# A nanobody against a YtkA-like domain, swap by swap

The target is a YtkA-like domain-containing protein from Alkalicoccobacillus.

Target sequence: MIVMKRNAYSLSLLLASTFLVLSACNSEQDAQMPVAEIIEVDIDIPESSPANETLSIPVQVTQGEEPVDDARDVVIEIWEYQDRENGSLEEAELQSDGIYQIEHEFGTDGIYLVQAHVTARDMHSMPTKPIIIGDVSEDDINAFNEAGGASSEEQGESNHHH

Starting nanobody (VHH): QVQLQESGGGLVQAGGSLRLSCAASGRTFRLFYMGWFRQAPGKEREFVAAINPFGRSTYDADSVKGRFAISRDNAKNTVYLQMNSLKPEDTAVYYCAAARGWGGALSEDEYDYWGQGTQVTVSS

In silico complex, binder last:
Amino acid sequence: MIVMKRNAYSLSLLLASTFLVLSACNSEQDAQMPVAEIIEVDIDIPESSPANETLSIPVQVTQGEEPVDDARDVVIEIWEYQDRENGSLEEAELQSDGIYQIEHEFGTDGIYLVQAHVTARDMHSMPTKPIIIGDVSEDDINAFNEAGGASSEEQGESNHHH
Amino acid sequence: QVQLQESGGGLVQAGGSLRLSCAASGRTFRLFYMGWFRQAPGKEREFVAAINPFGRSTYDADSVKGRFAISRDNAKNTVYLQMNSLKPEDTAVYYCAAARGWGGALSEDEYDYWGQGTQVTVSS
């Protein structure tokens, strides 16, 4: 009586060889240490606006092309030209997509400076932008521009000219 | 312009506490970021803590994090540094400083106005 042994042993180990290919999975992310680009801060206000109206002052904070939604501090300083001591500060709240905003009402005609004090990503930026409120004479605007515009007001603290 | 005067320094045992005060003169205190710096003998002056004009955003050096707390009272034109769990390495002259419009500045170059300092000595 010949017992034919089943040749189940072509069980073949061919399946075992496929496992070696899978062990090379390196899931190392392209987690590059970012090269720290500077933050960019843009104050989006018109060149002029009427007095006694509420103006939205959006400030956009970006790093490269990415919005910065986690700025540590966004403070907006507003003062009338040559009267910074009587200026105001307001904290800006994140709206979305790196835009931090206040609502502000300018009470009198004049040339005003709007400065955004931004701390984010262990960096800081303080852009300043002028705005003409209400009726301001061309002579006063020309004098402001001749004096250097917003730039004449940005450095006053360190120099203290009297 | 602002003038700054520190007080509250002194001698304290390790593990003890002190509260420093910085009185500011002038009507523009509400516009300044305020900071504390310290200088130990033979070392460079180093950042300790800073606070924004509204008293909400604070910044601490790693060496003091969880032990020191900066605060301000704008009605009194005063900045405070609460120092807890003091160590001998906290021994220094502590300086109050003010910066116009600069949040979280950790470098002394960002600060325009300085007090004269108050000595803190922590004995072991």

Numbering runs sequentially along each chain, without an antibody scheme. The site consists mainly of target strands carrying R72 to E77, S88 to E91, H117 to T119 and H124, flanked by the target's R84 to G87 loop. Its acidic side chains lie around hydrophobic V75 and L89, and all three of the nanobody's binding loops (CDRs) reach it.

Every structure and change in binding here comes from computation, with nothing measured. Each mutant is built from, and compared with, the incumbent: the best design so far.

## CDR2 at the acidic edge

R56E reverses the charge of a CDR2 arginine that forms a salt bridge with target E91. Predicted affinity falls steeply, and the starting design remains the incumbent. The mutant cannot be placed reliably on the target. Replacing an attraction with two facing carboxylates is the likely cause.

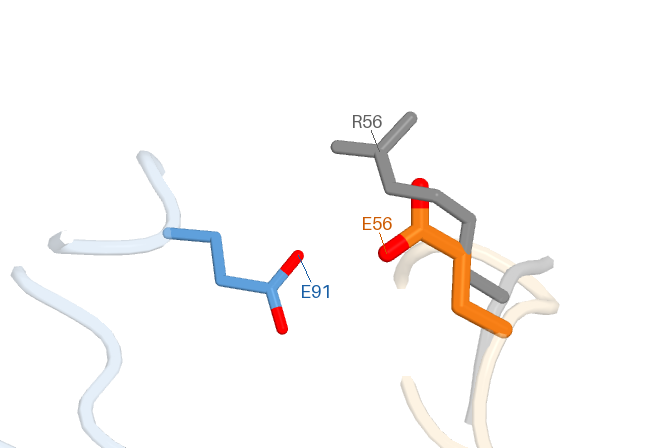
R56E is shown with target E91, the old side chain in gray, the new one in orange and the target residue in blue. These views use one predicted model apiece and draw its polar contacts as dashes; the description keeps to bonds found in a majority of the models.

## CDR3 and the histidine-bearing strands

G101L adds a side chain to a CDR3 glycine that only grazes target H117 and M126. This mutant is predicted to bind worse and is set aside. L101 rests against target H117 and hydrogen-bonds to it through its own backbone, but the nanobody shifts, separating binder T28 from target E85 and binder R100 from target R84. Making room for leucine apparently costs more than it returns.

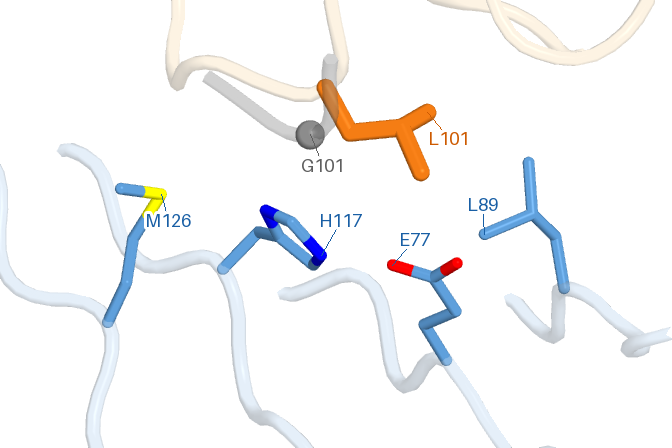
G101L is shown with target E77, L89, H117 and M126.

Y113W enlarges a CDR3 aromatic that has no lasting contact with the target. The swap is predicted to be harmless but brings no gain, so Y113 stays. Tryptophan finds no steady partner either, which suggests that this position lies outside the working interface.

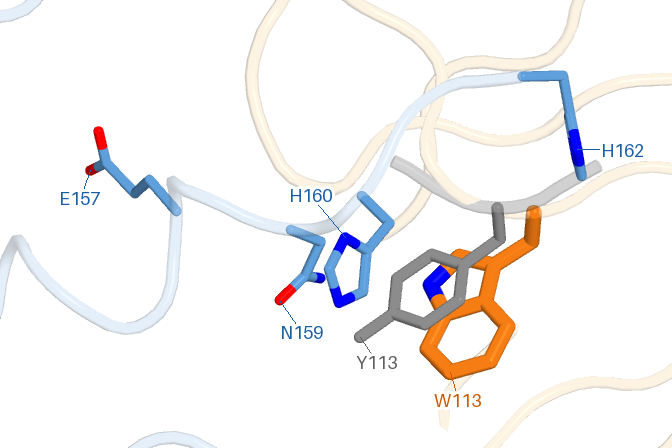
Y113W is shown with target E157, N159, H160 and H162.

R100D replaces a CDR3 arginine that pairs with target E77 and, despite their shared charge, lies against target R84 and hydrogen-bonds to its backbone. Predicted affinity decreases, and the swap is dropped. No dependable pose emerges, but aspartate is presumably both too short for the old contacts and repelled by target E77.

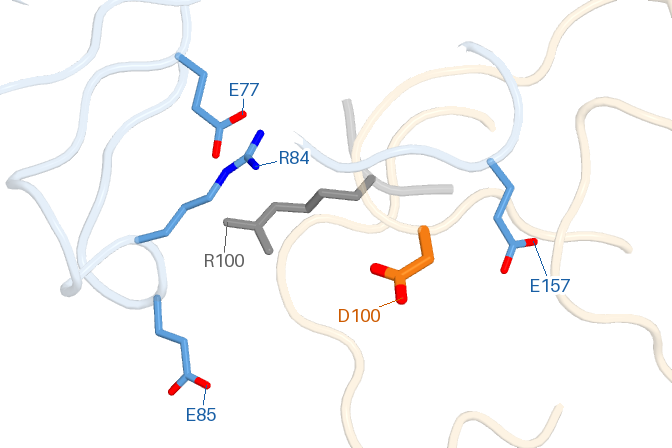
R100D is shown with target E77, R84, E85 and E157.

W102P puts proline in place of a CDR3 tryptophan that leans on target H124. Predicted affinity rises, and this mutant becomes the incumbent. Though smaller, P102 keeps that contact and adds target H117 and M126. Its compact ring may fit among the three more snugly, and its restricted backbone may steady the loop.

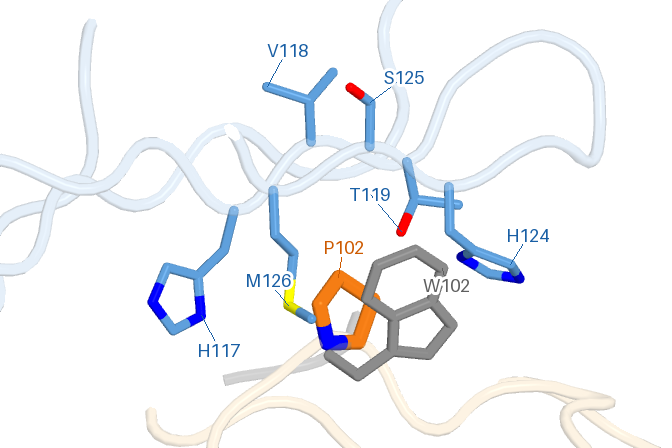
W102P is shown with target H117 to T119 and H124 to M126.

G101L now goes in beside P102, where the glycine still just brushes target H117 and M126. It is predicted to impair binding severely and is not kept. L101 reaches target E77, L89 and H117, and hydrogen bonds appear from binder Y59 to target D73 and from the P102 backbone to target H124. However, binder T28 and L31 lose target E85, and binder R100 loses target R84. Both leucine mutants loosen the hold on this target loop, which may outweigh their added contacts.

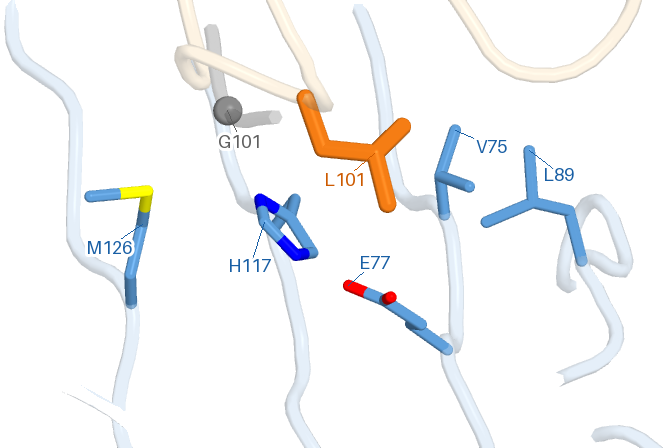
G101L is shown with target V75, E77, L89, H117 and M126.

## CDR2 along target R72 and D73

S57D places an acid where a CDR2 serine hydrogen-bonds to the backbone of target R72 and touches target D73. The mutant is predicted to bind worse, so serine stays. D57 does form a salt bridge with target R72, but it also sits close to target D73. That repulsion and the lost hydrogen bond probably outweigh the new pair.

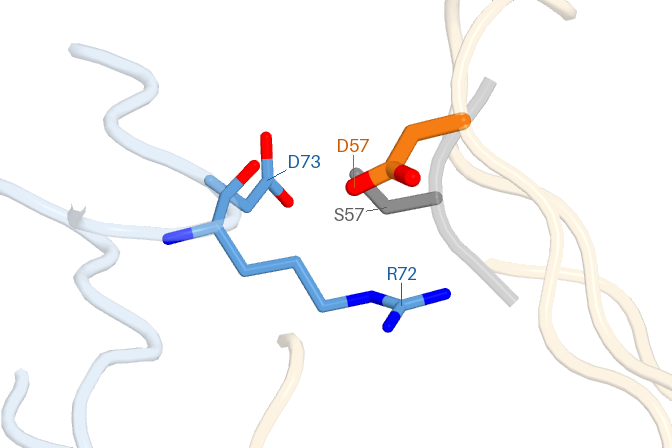
S57D is shown with target R72 and D73.

N52H changes a CDR2 asparagine that nestles against target D73 and hydrogen-bonds to it. Predicted affinity falls sharply, and the incumbent stands. With no trustworthy pose, the new contacts are unknown. A bulkier ring may be unable to reproduce the small amide's hydrogen-bond geometry.

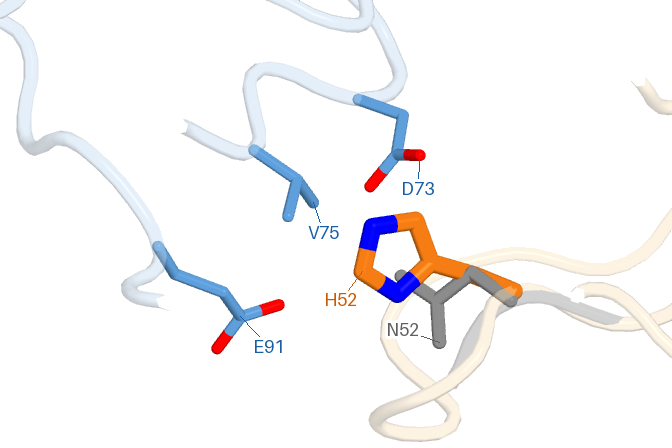
N52H, laid onto the earlier design's pose, is shown with target D73, V75 and E91.

## Around target E77 and L89

L31R+Y33T changes CDR1, where L31 lies against target E85 and L89 and Y33 hydrogen-bonds to target D73. Together the swaps are predicted to be harmful, and neither is kept. In a shifted pose, R31 pairs with target E77, hydrogen-bonds to the backbone of target G87 and retains target L89, while T33 has no stable partner. CDR3 gains contacts, but binder R100 loses its bridge to target E77, and binder T28 and R30 lose contacts with the target loop. R31 may merely take over its neighbours' partners, though the two swaps' effects cannot be separated.

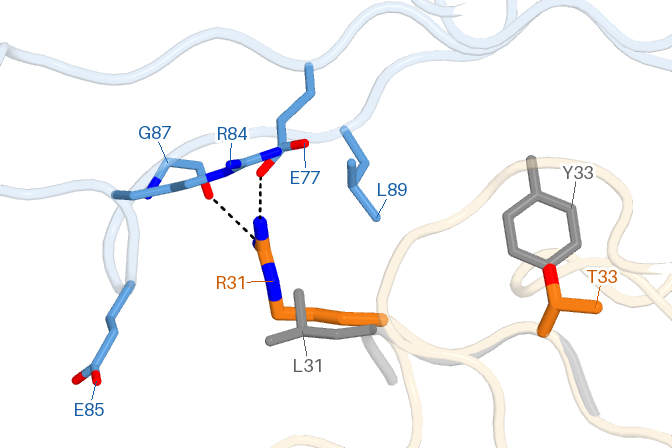
L31R+Y33T is shown with target E77, R84, E85, G87 and L89, the old binder laid onto the new pose.

R100H alters the CDR3 arginine, which in this incumbent bridges to target E77 and E157 and lies along target R84. Predicted affinity decreases, so arginine remains. H100 keeps only the contact with target R84. As with aspartate, the likely problem is the loss of a long, positively charged side chain, since histidine is shorter and mostly neutral.

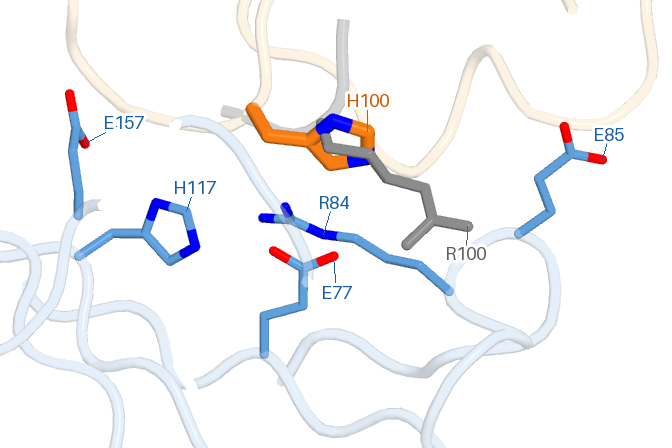
R100H is shown with target E77, R84, E85, H117 and E157.

N52K+F54K puts two lysines into CDR2, where N52 hydrogen-bonds to target D73 and F54 covers target V75, L89, E90 and E91. The mutant is predicted to bind far worse and is discarded. It settles into no convincing pose, and neither swap can be blamed alone. Even on an acidic surface, positive charge seems a poor substitute for a fitted amide and aromatic ring.

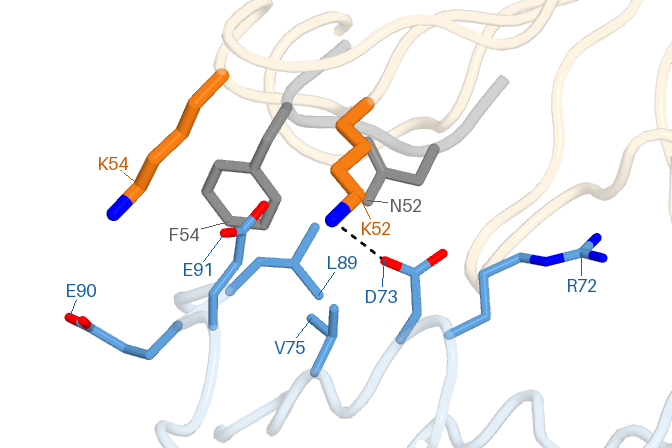
N52K+F54K is shown with target R72, D73, V75 and L89 to E91.

## CDR3 and its flanking loops

L106P replaces a CDR3 leucine that touches target H124. The swap is predicted to improve binding and joins W102P in the incumbent. P106 has no persistent target contact here, and the backbone hydrogen bond from binder T58 to target R72 disappears. The contacts do not explain the gain, though proline might favor a useful loop shape.

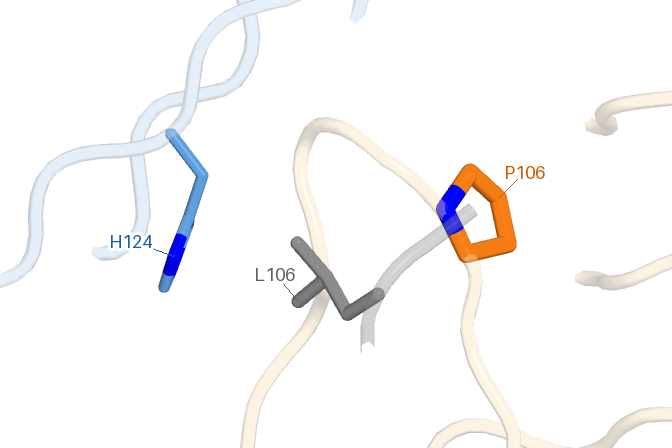
L106P is shown with target H124.

G101F sets an aromatic ring at the CDR3 glycine that skims target H117 and M126. Predicted affinity falls, and glycine stays. F101 presses against both residues, but packing is lost between binder S57 and target D73, binder R100 and target R84, and binder P102 and target H117. Bulk here again seems to displace other parts of the interface.

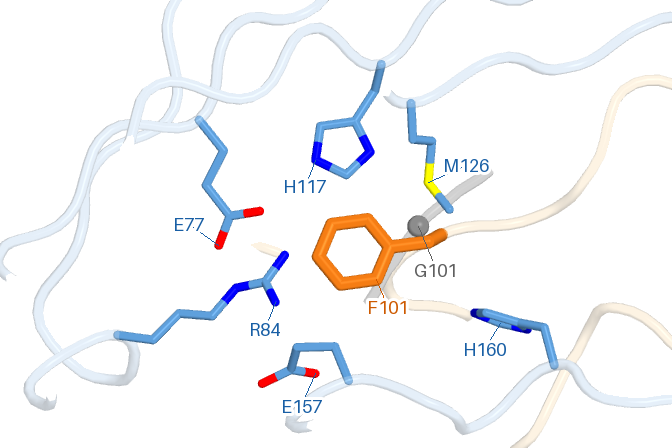
G101F is shown with target E77, R84, H117, M126, E157 and H160.

L31K puts a charge at the CDR1 leucine resting on target E85 and L89. A large decrease in predicted affinity follows, and the swap is dropped. K31 still touches target L89 and hydrogen-bonds to the backbone of target R84 and E85, yet forms no salt bridge. Those bonds may not repay the cost of stripping water from its charge.

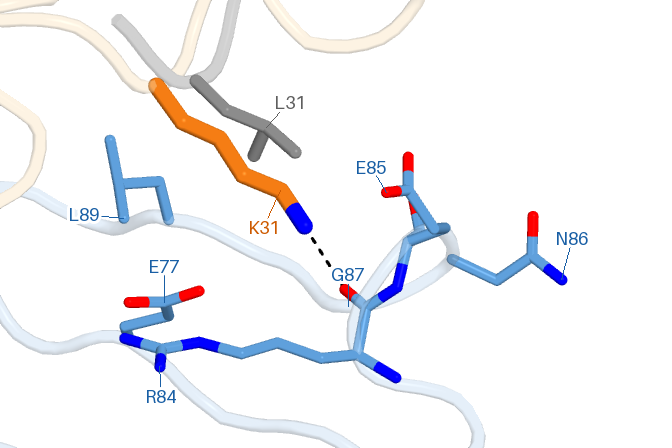
L31K is shown with target E77, R84 to G87 and L89.

G101R brings a long, charged side chain to the CDR3 glycine in faint contact with target H117 and M126. It is predicted to be very harmful, leaving the incumbent unchanged. R101 touches only target M126 and finds no acidic partner. Taken with leucine and phenylalanine, this suggests that the position needs glycine's small size or backbone freedom.

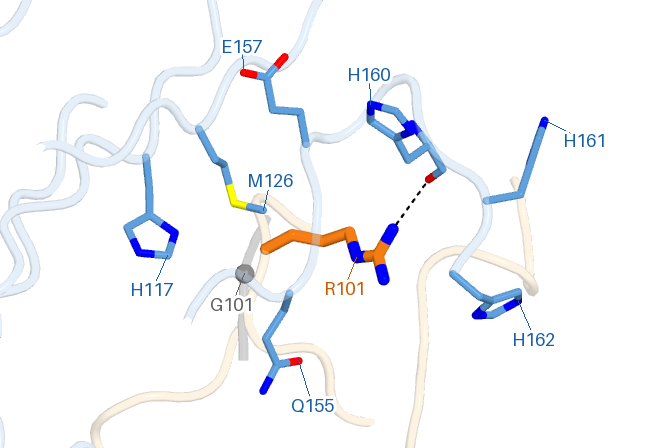
G101R is shown with target H117, M126, Q155, E157 and H160 to H162.

Y59D+G104L spans two loops. In CDR2, Y59 lies against target R72 and T119 and hydrogen-bonds to the latter; in CDR3, G104 scarcely reaches target T119. Predicted affinity increases, and both swaps enter the incumbent. D59 forms a salt bridge with target R72, while L104 settles against target R72 and D73 and hydrogen-bonds through its backbone to target T119. Binder Y33 gains contact with target H117 as binder P102 loses it. Unlike the earlier D57, D59 pairs with target R72 without an evident close approach to target D73. Leucine may replace the tyrosine's packing, but neither swap is tested alone.

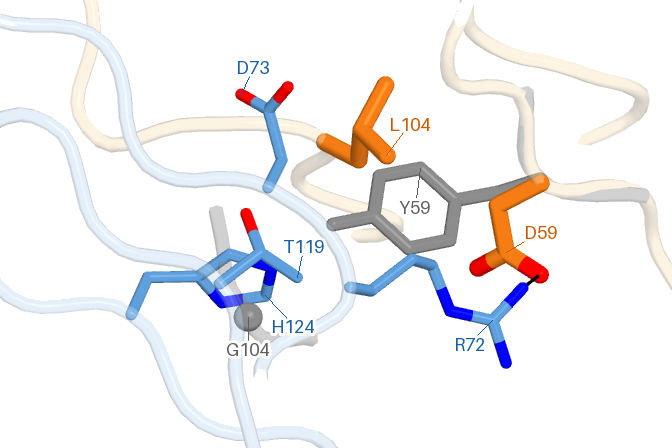
Y59D+G104L is shown with target R72, D73, T119 and H124, the old binder laid onto the new pose.

## The whole interface

The best design carries Y59D+W102P+G104L+L106P. It is predicted to bind far better than the start, and its interface is modelled with confidence.

Final nanobody: QVQLQESGGGLVQAGGSLRLSCAASGRTFRLFYMGWFRQAPGKEREFVAAINPFGRSTDDADSVKGRFAISRDNAKNTVYLQMNSLKPEDTAVYYCAAARGPGLAPSEDEYDYWGQGTQVTVSS

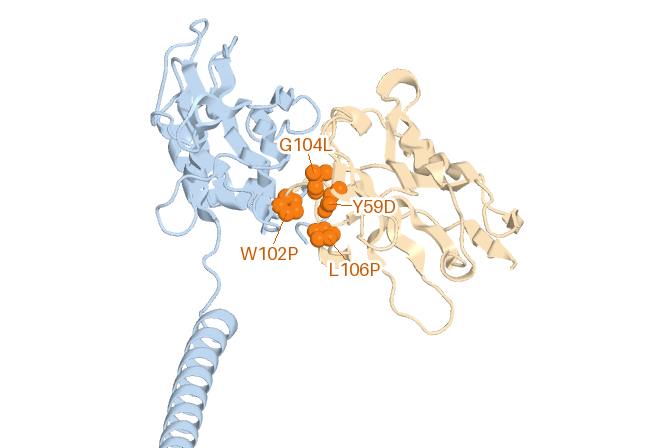
The final complex is shown with the target in pale blue, the binder in pale orange and side chains that differ from the start as orange spheres.

The predictions favor a binder that covers target V75 and L89 with nonpolar side chains, here L31, P53 and F54, and matches the surrounding charges individually. Binder R27, R56 and R100 meet target E85, E91 and E77 respectively, while binder D59 meets target R72. Target D73 is served by neutral hydrogen-bond donors: binder Y33, N52 and S57. In CDR3, the predictions favor glycine at 101, prolines at 102 and 106 (both touching target H124 in the final model), and leucine at 104 together with D59.

They disfavor large side chains at binder position 101, histidine at 52, acids at 56 or 57, loss of the arginine at 100, and positive charges in place of the residues covering target L89. A new contact should always be weighed against those it displaces.